Biochemist: Our target, an ArsR family DNA-binding transcriptional regulator from Breznakia, presents hydrophobic helical surfaces bordered by charges. How does a minibinder cover the oily parts without stranding polar groups away from water?

The target: MENRKADECQHTQFQRVDELDAVEAEELAIFFKMYADATRLKILHVLFKGEMCVQCIADELEMSQSAISHQLAILKRNRIIKSRRDKKNMFYSLDDRHIELIFNAAYEHMKE

The starting 63-residue binder: MSKKEQRLILFAFALAAFSLKKQNGPSEEMEQKLISFIDKQFSGFDPDLKEIFKKGIREIYSQ

Computed backbone of the complex, before any changes:
Amino acid sequence: MENRKADECQHTQFQRVDELDAVEAEELAIFFKMYADATRLKILHVLFKGEMCVQCIADELEMSQSAISHQLAILKRNRIIKSRRDKKNMFYSLDDRHIELIFNAAYEHMKE
Amino acid sequence: MSKKEQRLILFAFALAAFSLKKQNGPSEEMEQKLISFIDKQFSGFDPDLKEIFKKGIREIYSQ
């Protein structure tokens, strides 16, 4: 059995992303796919202003409360946002100051 | 690709880096790999935006 072309296929010895190994790249891709969503990013932008309830977020984004609640559950499970209950209302805010700082820096740069 | 789209993509990447740091803990090696990834994989993006997010990743991993 002498099919060395398949086993030794190094056309021009192209470079992969050598600084991330295959496991690291897969883990990064799983998280990246989780956050590459326009609606989730719009919710985070709204929460930059401060703590808000589901209805206020839904009104600001002109979306249904059920759609917003679904997105908030994803963000909360990943510790991007946190919640507190005040009687029958649930309020959401950013969970970590580093996320807030990154978003603020990117926003200030957008003054074109 | 517009600068607004580039910002959204880089922000999603920074959130991914944050989640990865939360899962695996601090790592100078991973910090440098993620910074290099920005330069290699988003090479056509606005250089000023890339610098903002590279700085953000350094801040995430400095904790």

Structural biologist: Its first helix lies along the site, with the other two covering the flanks. These structures and outcomes are model predictions, so experiments might show otherwise.

Biochemist: Each step mutates the template, the best binder so far. What do Phe11Tyr and Ile60Ser do?

Structural biologist: They underperform badly in silico. Phe11 meets target Phe103 and Ile60 meets target Ile102, while the variant has no reliable pose. Either new hydroxyl could be costly in such nonpolar surroundings.

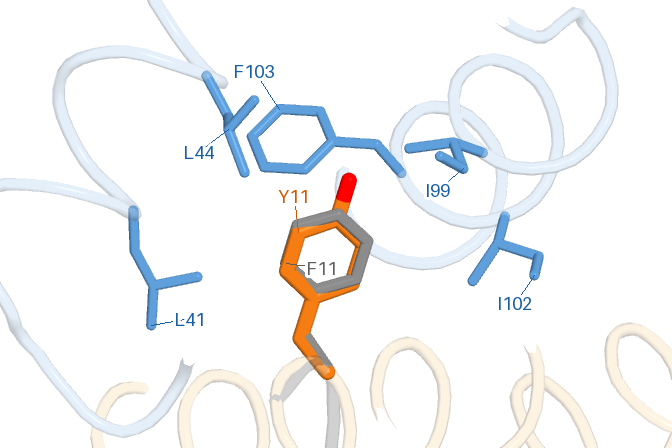
Phe11Tyr laid onto the earlier pose near target Ile99, Ile102 and Phe103, with the old side chain gray, the new orange and target residues blue. These views use one predicted model apiece and draw its polar contacts as dashes; the discussion ignores those that don't recur across predictions.

Biochemist: And Arg7Leu with Met30Arg?

Structural biologist: The pair is computed to be strongly favorable and becomes the template. Leu7 keeps arginine's contacts with target Ala106 and Met110 and adds Phe103 and Tyr107. Arg30 gives up target Leu20 but forms a salt bridge to Glu24, which binder Lys33 relinquishes. Both changes suit their surroundings, so neither gets sole credit.

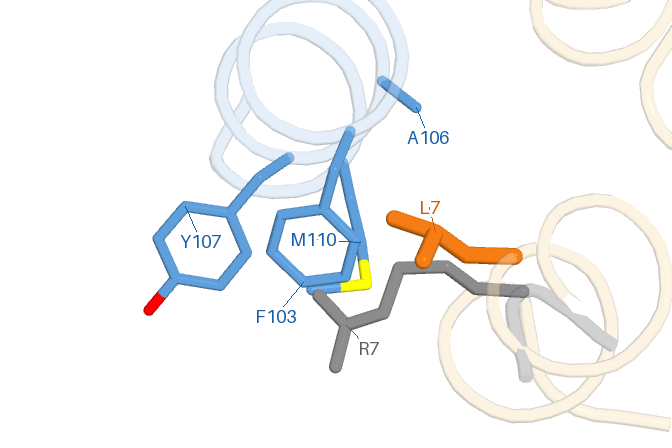
Arg7Leu with target Phe103, Ala106, Tyr107 and Met110.

Biochemist: What about Ala12Leu and Arg30Lys?

Structural biologist: They are computed to be very unfavorable, leaving the binding mode uncertain. Ala12 sits against target Phe32 and Tyr35, where leucine may not fit. Lysine keeps the charge but might pair differently with target Glu24.

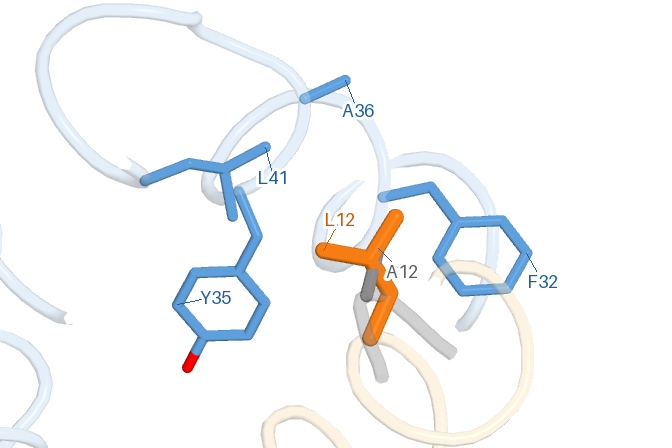
Ala12Leu beside target Phe32 and Tyr35.

Biochemist: Next, Leu15Tyr with Asn24Ser?

Structural biologist: This variant underperforms severely in silico and cannot be placed reliably. Leu15 nestles among target Tyr35, Leu44, Ile80 and Ile99, perhaps too snugly for tyrosine. Serine may also be too short for Asn24's hydrogen bond to target Glu27.

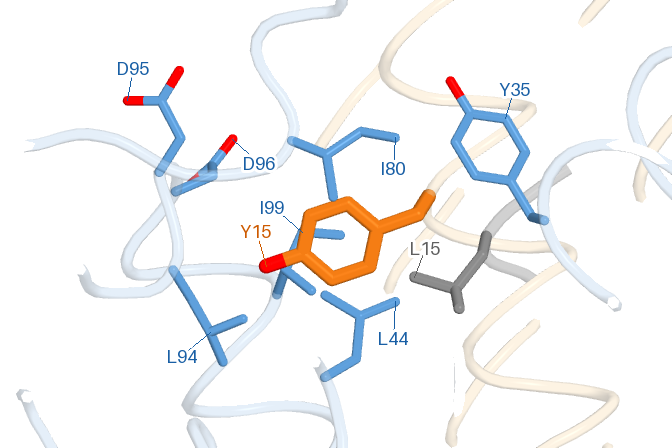
Leu15Tyr among target Tyr35, Leu44, Ile80 and Ile99.

Biochemist: How do Ala16Ile and Arg30Asn fare?

Structural biologist: The change is computed to be highly unfavorable, with no dependable pose. Isoleucine could crowd target Phe31 and Phe32, which Ala16 touches, and neutral asparagine cannot make the salt bridge to target Glu24.

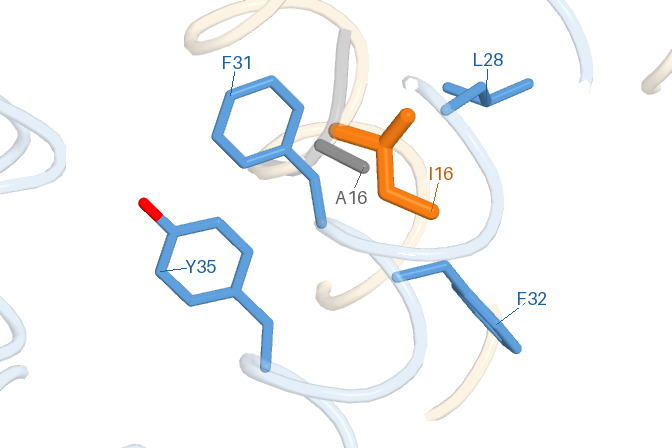
Ala16Ile laid onto the earlier pose by target Phe31 and Phe32.

Biochemist: Phe13Leu together with Lys22Trp?

Structural biologist: In silico they underperform by a wide margin, and their placement is unresolved. Leucine offers less surface than Phe13 to target Leu28 and Phe32. Tryptophan removes a positive charge near target Arg79, but also forfeits Lys22's salt bridge to target Asp95.

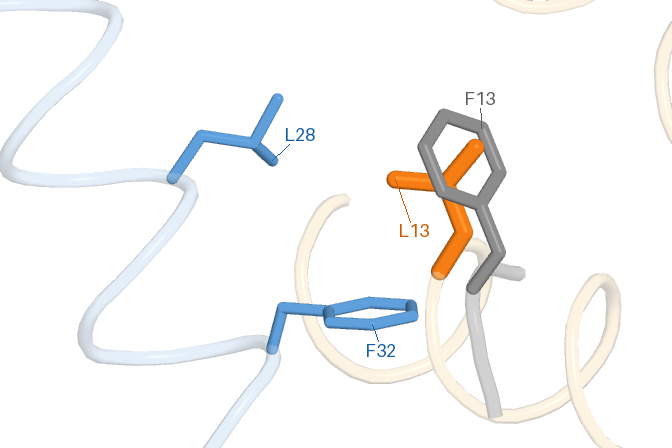
Phe13Leu with target Leu28 and Phe32.

Biochemist: What happens with Ala16Val and Phe18Trp?

Structural biologist: They are computed to be sharply unfavorable, without a trustworthy complex. Valine adds branching beside target Phe31 and Phe32, while tryptophan enlarges a ring already touching target Ile80, Asp95, Asp96 and Ile99. Either might overfill its space.

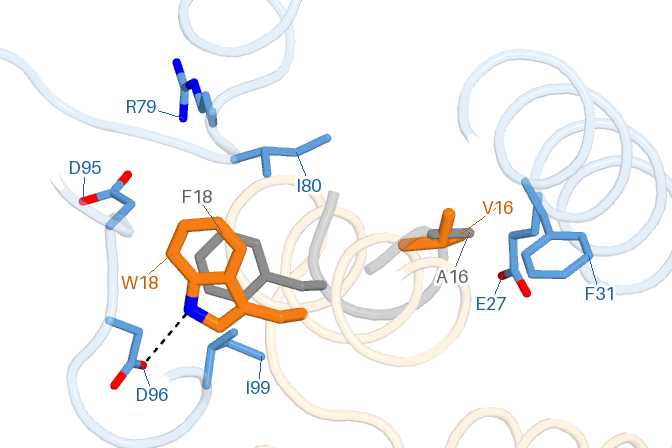
Phe18Trp and Ala16Val with target Phe31, Ile80, Asp96 and Ile99.

Biochemist: And Leu8Met with Glu29Asp?

Structural biologist: That pair underperforms in silico. Leu8 only grazes target Leu41, whereas Met8 rests on it and Ala38; position 29 has no lasting target contact either way. Elsewhere, contacts are gained, but binder Ser19 loses its hydrogen bond to target Asn78's backbone and binder Leu20 leaves target Phe31. Aspartate may also weaken the second helix.

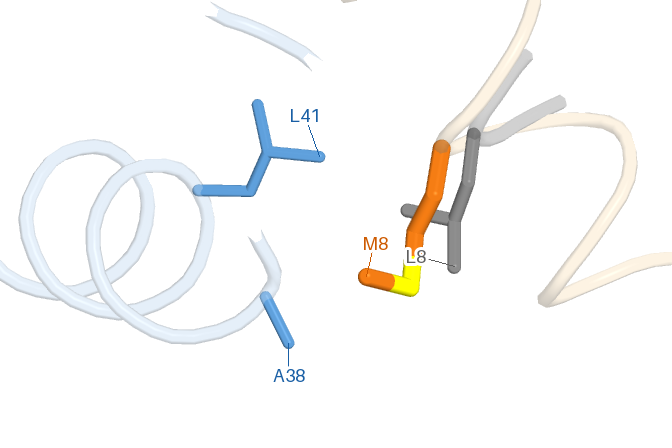
Leu8Met near target Ala38 and Leu41.

Biochemist: Then Lys3Val and Ala16Met?

Structural biologist: Together they are computed to be very unfavorable, with no settled pose. Lys3 merely brushes target Met110, so I suspect crowding at position 16. Every larger residue tried there accompanies a large loss, though always alongside another mutation.

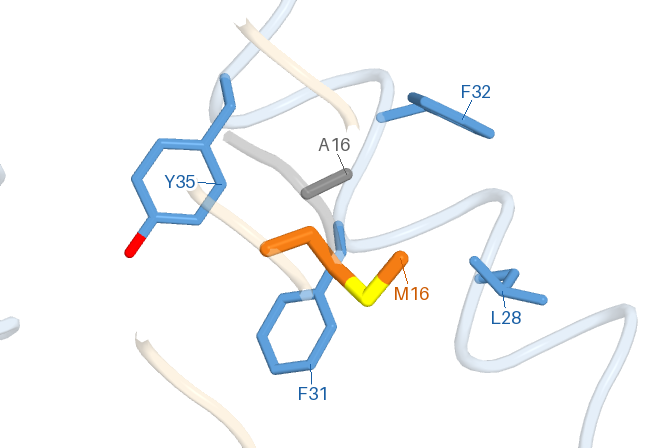
Ala16Met beside target Leu28, Phe31, Phe32 and Tyr35.

Biochemist: What of Phe13Ala and Ile38Met?

Structural biologist: The variant greatly underperforms in silico, and its docking is uncertain. Alanine removes the ring covering target Leu28 and Phe32. Ile38 has no persistent target contact, so methionine might act through the binder's fold.

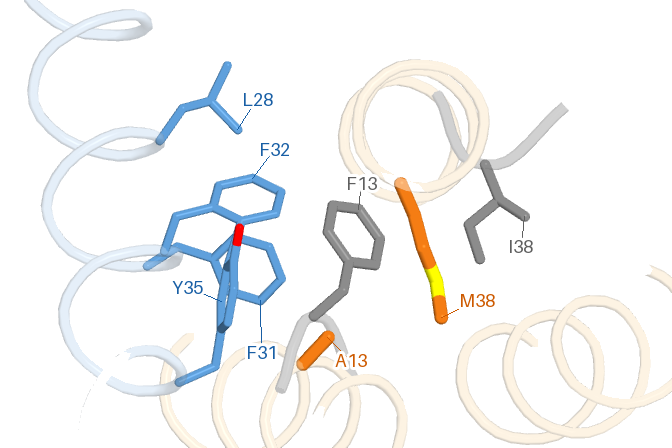
Phe13Ala and Ile38Met, with target Leu28 and Phe32.

Biochemist: How about Leu7Val with Lys33Arg?

Structural biologist: These are computed to be strongly unfavorable. The shorter Val7 loses target Tyr107. Arg33 keeps the hydrogen bond to target Glu19's backbone and gains a salt bridge to Glu24, but leaves Asp18. Binder Ser19's bond to target Asn78 also goes, so the new ion pair apparently cannot compensate.

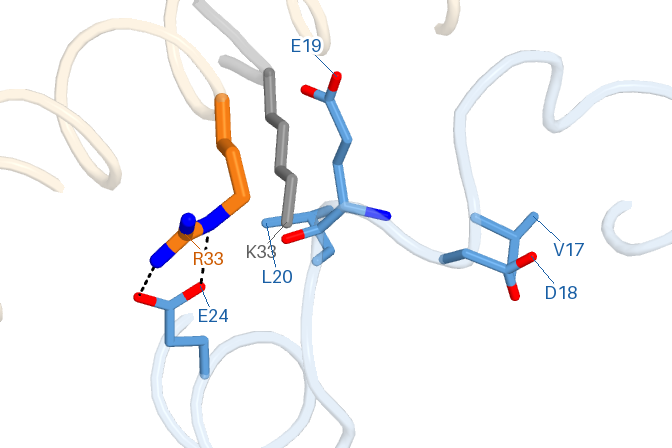
Lys33Arg near target Asp18, Glu19, Leu20 and Glu24.

Biochemist: Phe18Gln and Lys22Arg?

Structural biologist: They underperform heavily in silico. Gln18 hydrogen-bonds to target Asp96 but loses Ile80 and Asp95, probably a poor trade for the ring. Arg22 retains the salt bridge to target Asp95, yet the backbone hydrogen bond with target Arg79 disappears, as does binder Ser19's bond to target Asn78.

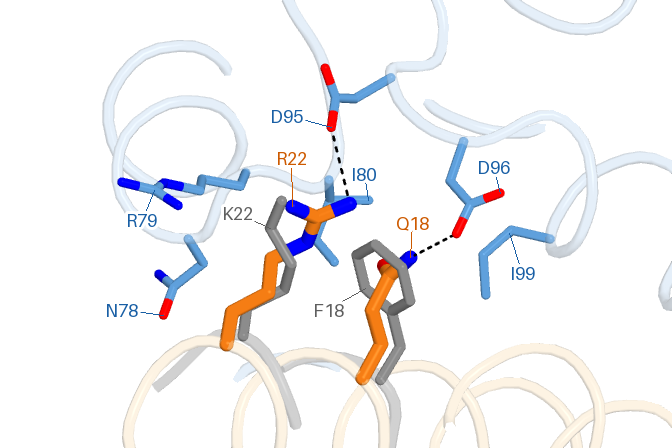
Phe18Gln and Lys22Arg with target Arg79, Ile80, Asp95 and Asp96.

Biochemist: What comes of Ala12Ser with Glu29Asp?

Structural biologist: A large unfavorable change is computed. Ser12 keeps target Phe32 and Tyr35, adding Ala36 and a hydrogen bond to Tyr35's backbone, while Asp29 stays off the interface. However, contacts with target Tyr107, Asn78 and Arg79 are lost elsewhere. Even a hydroxyl may unsettle this close fit, though Asp29 could share the blame.

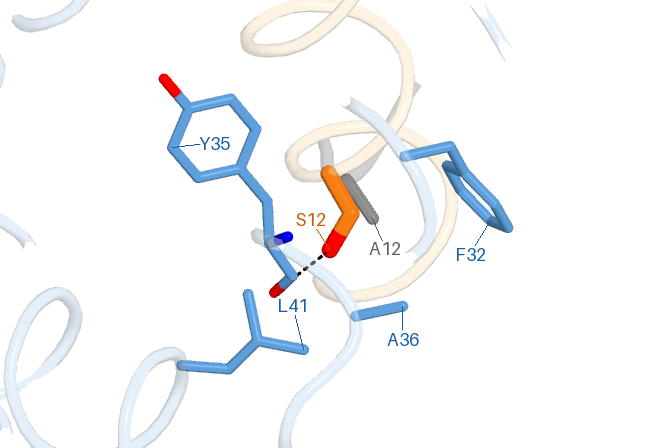
Ala12Ser with target Phe32, Tyr35 and Ala36.

Biochemist: And Ile9Thr with Ala14Leu?

Structural biologist: This design outperforms the template in silico and replaces it. Thr9 touches target Phe32 as isoleucine does, while Leu14 reaches target Ile102, which alanine does not steadily contact. That extra nonpolar coverage is a plausible cause, although the mutations come together.

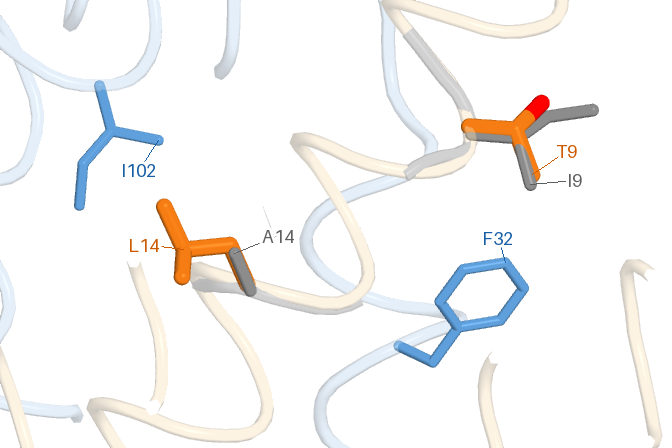
Ile9Thr and Ala14Leu with target Phe32 and Ile102.

Biochemist: What about Ser19Leu with Lys22Arg?

Structural biologist: They are computed to be highly unfavorable, and no convincing pose emerges. Ser19 lies against target Phe31 and hydrogen-bonds to Tyr35 and Asn78's backbone; leucine is bulkier and lacks the hydroxyl. Arg22 could also disturb the contacts with target Arg79.

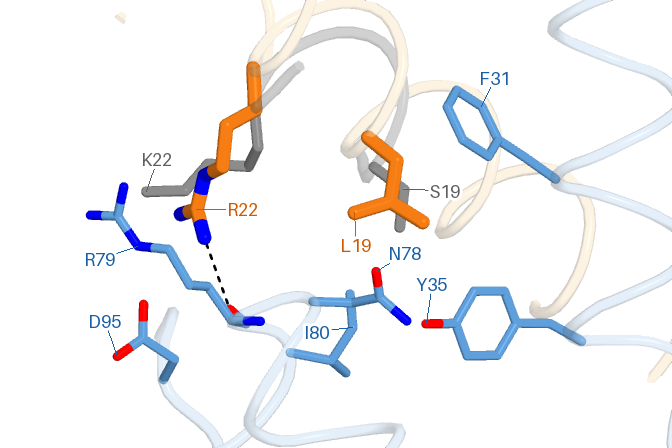
Ser19Leu and Lys22Arg near target Tyr35, Asn78, Arg79 and Asp95.

Biochemist: Ile52Asp together with Glu59Ile?

Structural biologist: The combination is computed to be favorable and is carried forward. Asp52 gives up target Ala105, keeps Ala106 and His109, and hydrogen-bonds to that histidine, which binder Asp46 stops doing. Ile59 settles against target His98 and Ile102, which glutamate only skims. Binder Leu49 also shifts from target His109 to Met110. Better polar pairing or nonpolar coverage could each contribute.

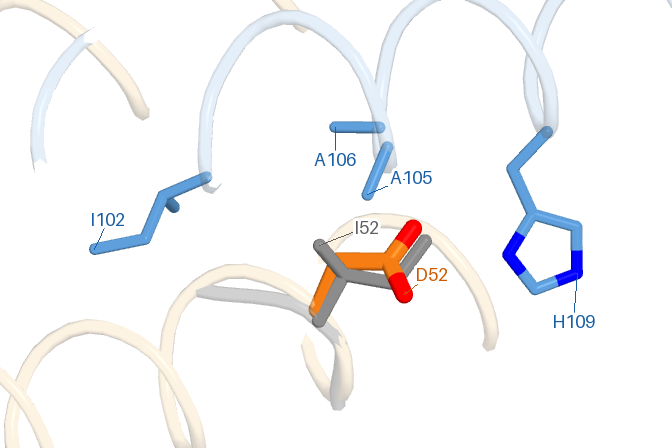
Ile52Asp with target Ala105, Ala106 and His109.

Biochemist: How do Leu14Asn and Asp48Glu do?

Structural biologist: In silico, they underperform substantially. Asn14 still touches target Ile102, but sets an amide against hydrocarbon, and Glu48 loses aspartate's contact with target His109. Binder Leu7 also slips off target Phe103 and Tyr107, suggesting a wider shift.

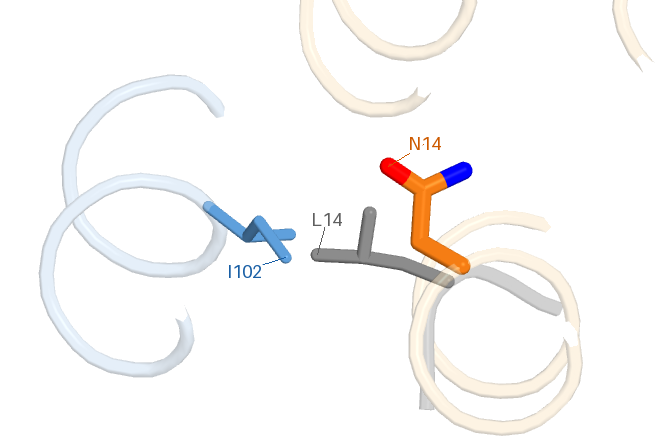
Leu14Asn beside target Ile102.

Biochemist: Which design comes out best overall?

Structural biologist: The one carrying Arg7Leu, Ile9Thr, Ala14Leu, Met30Arg, Ile52Asp and Glu59Ile. It far outperforms the start in silico, with a confidently predicted interface.

Its sequence: MSKKEQLLTLFAFLLAAFSLKKQNGPSEEREQKLISFIDKQFSGFDPDLKEDFKKGIRIIYSQ

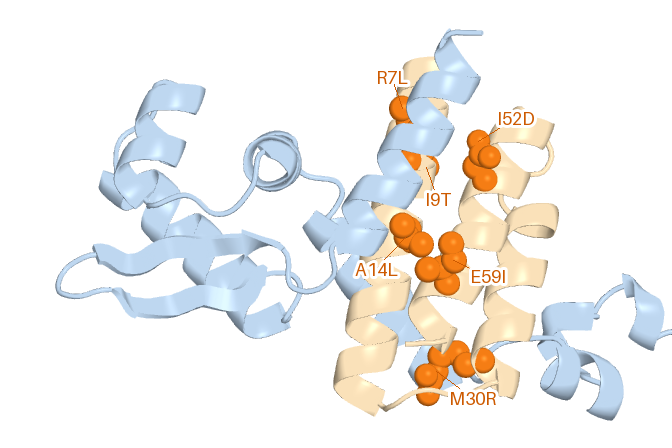
The final complex, with the target pale blue, the binder pale orange and side chains that differ from the start as orange spheres.

Biochemist: So what does this target want from a binder?

Structural biologist: Paired mutations make single-position lessons tentative, but the predictions favor a well-fitted hydrophobic first helix. That means leucine at 7 for target Phe103 and Tyr107, at 14 for Ile102 and at 15 for the pocket around Ile80. Phenylalanine suits 11, 13 and 18, facing target Phe103, Phe32 and Ile99 respectively. Positions 12 and 16 appear to need alanine against the target's aromatic rings, and Ile59 and Ile60 extend coverage of target Ile102.

Among polar contacts, they favor Ser19 for target Tyr35 and Asn78, Lys22 for Asp95, Arg30 for Glu24 and Asp52 for His109. They argue against enlarging positions 12, 16 or 19, shrinking 7 or 13, or making 11, 14 or 18 more polar, even when a new hydrogen bond is on offer.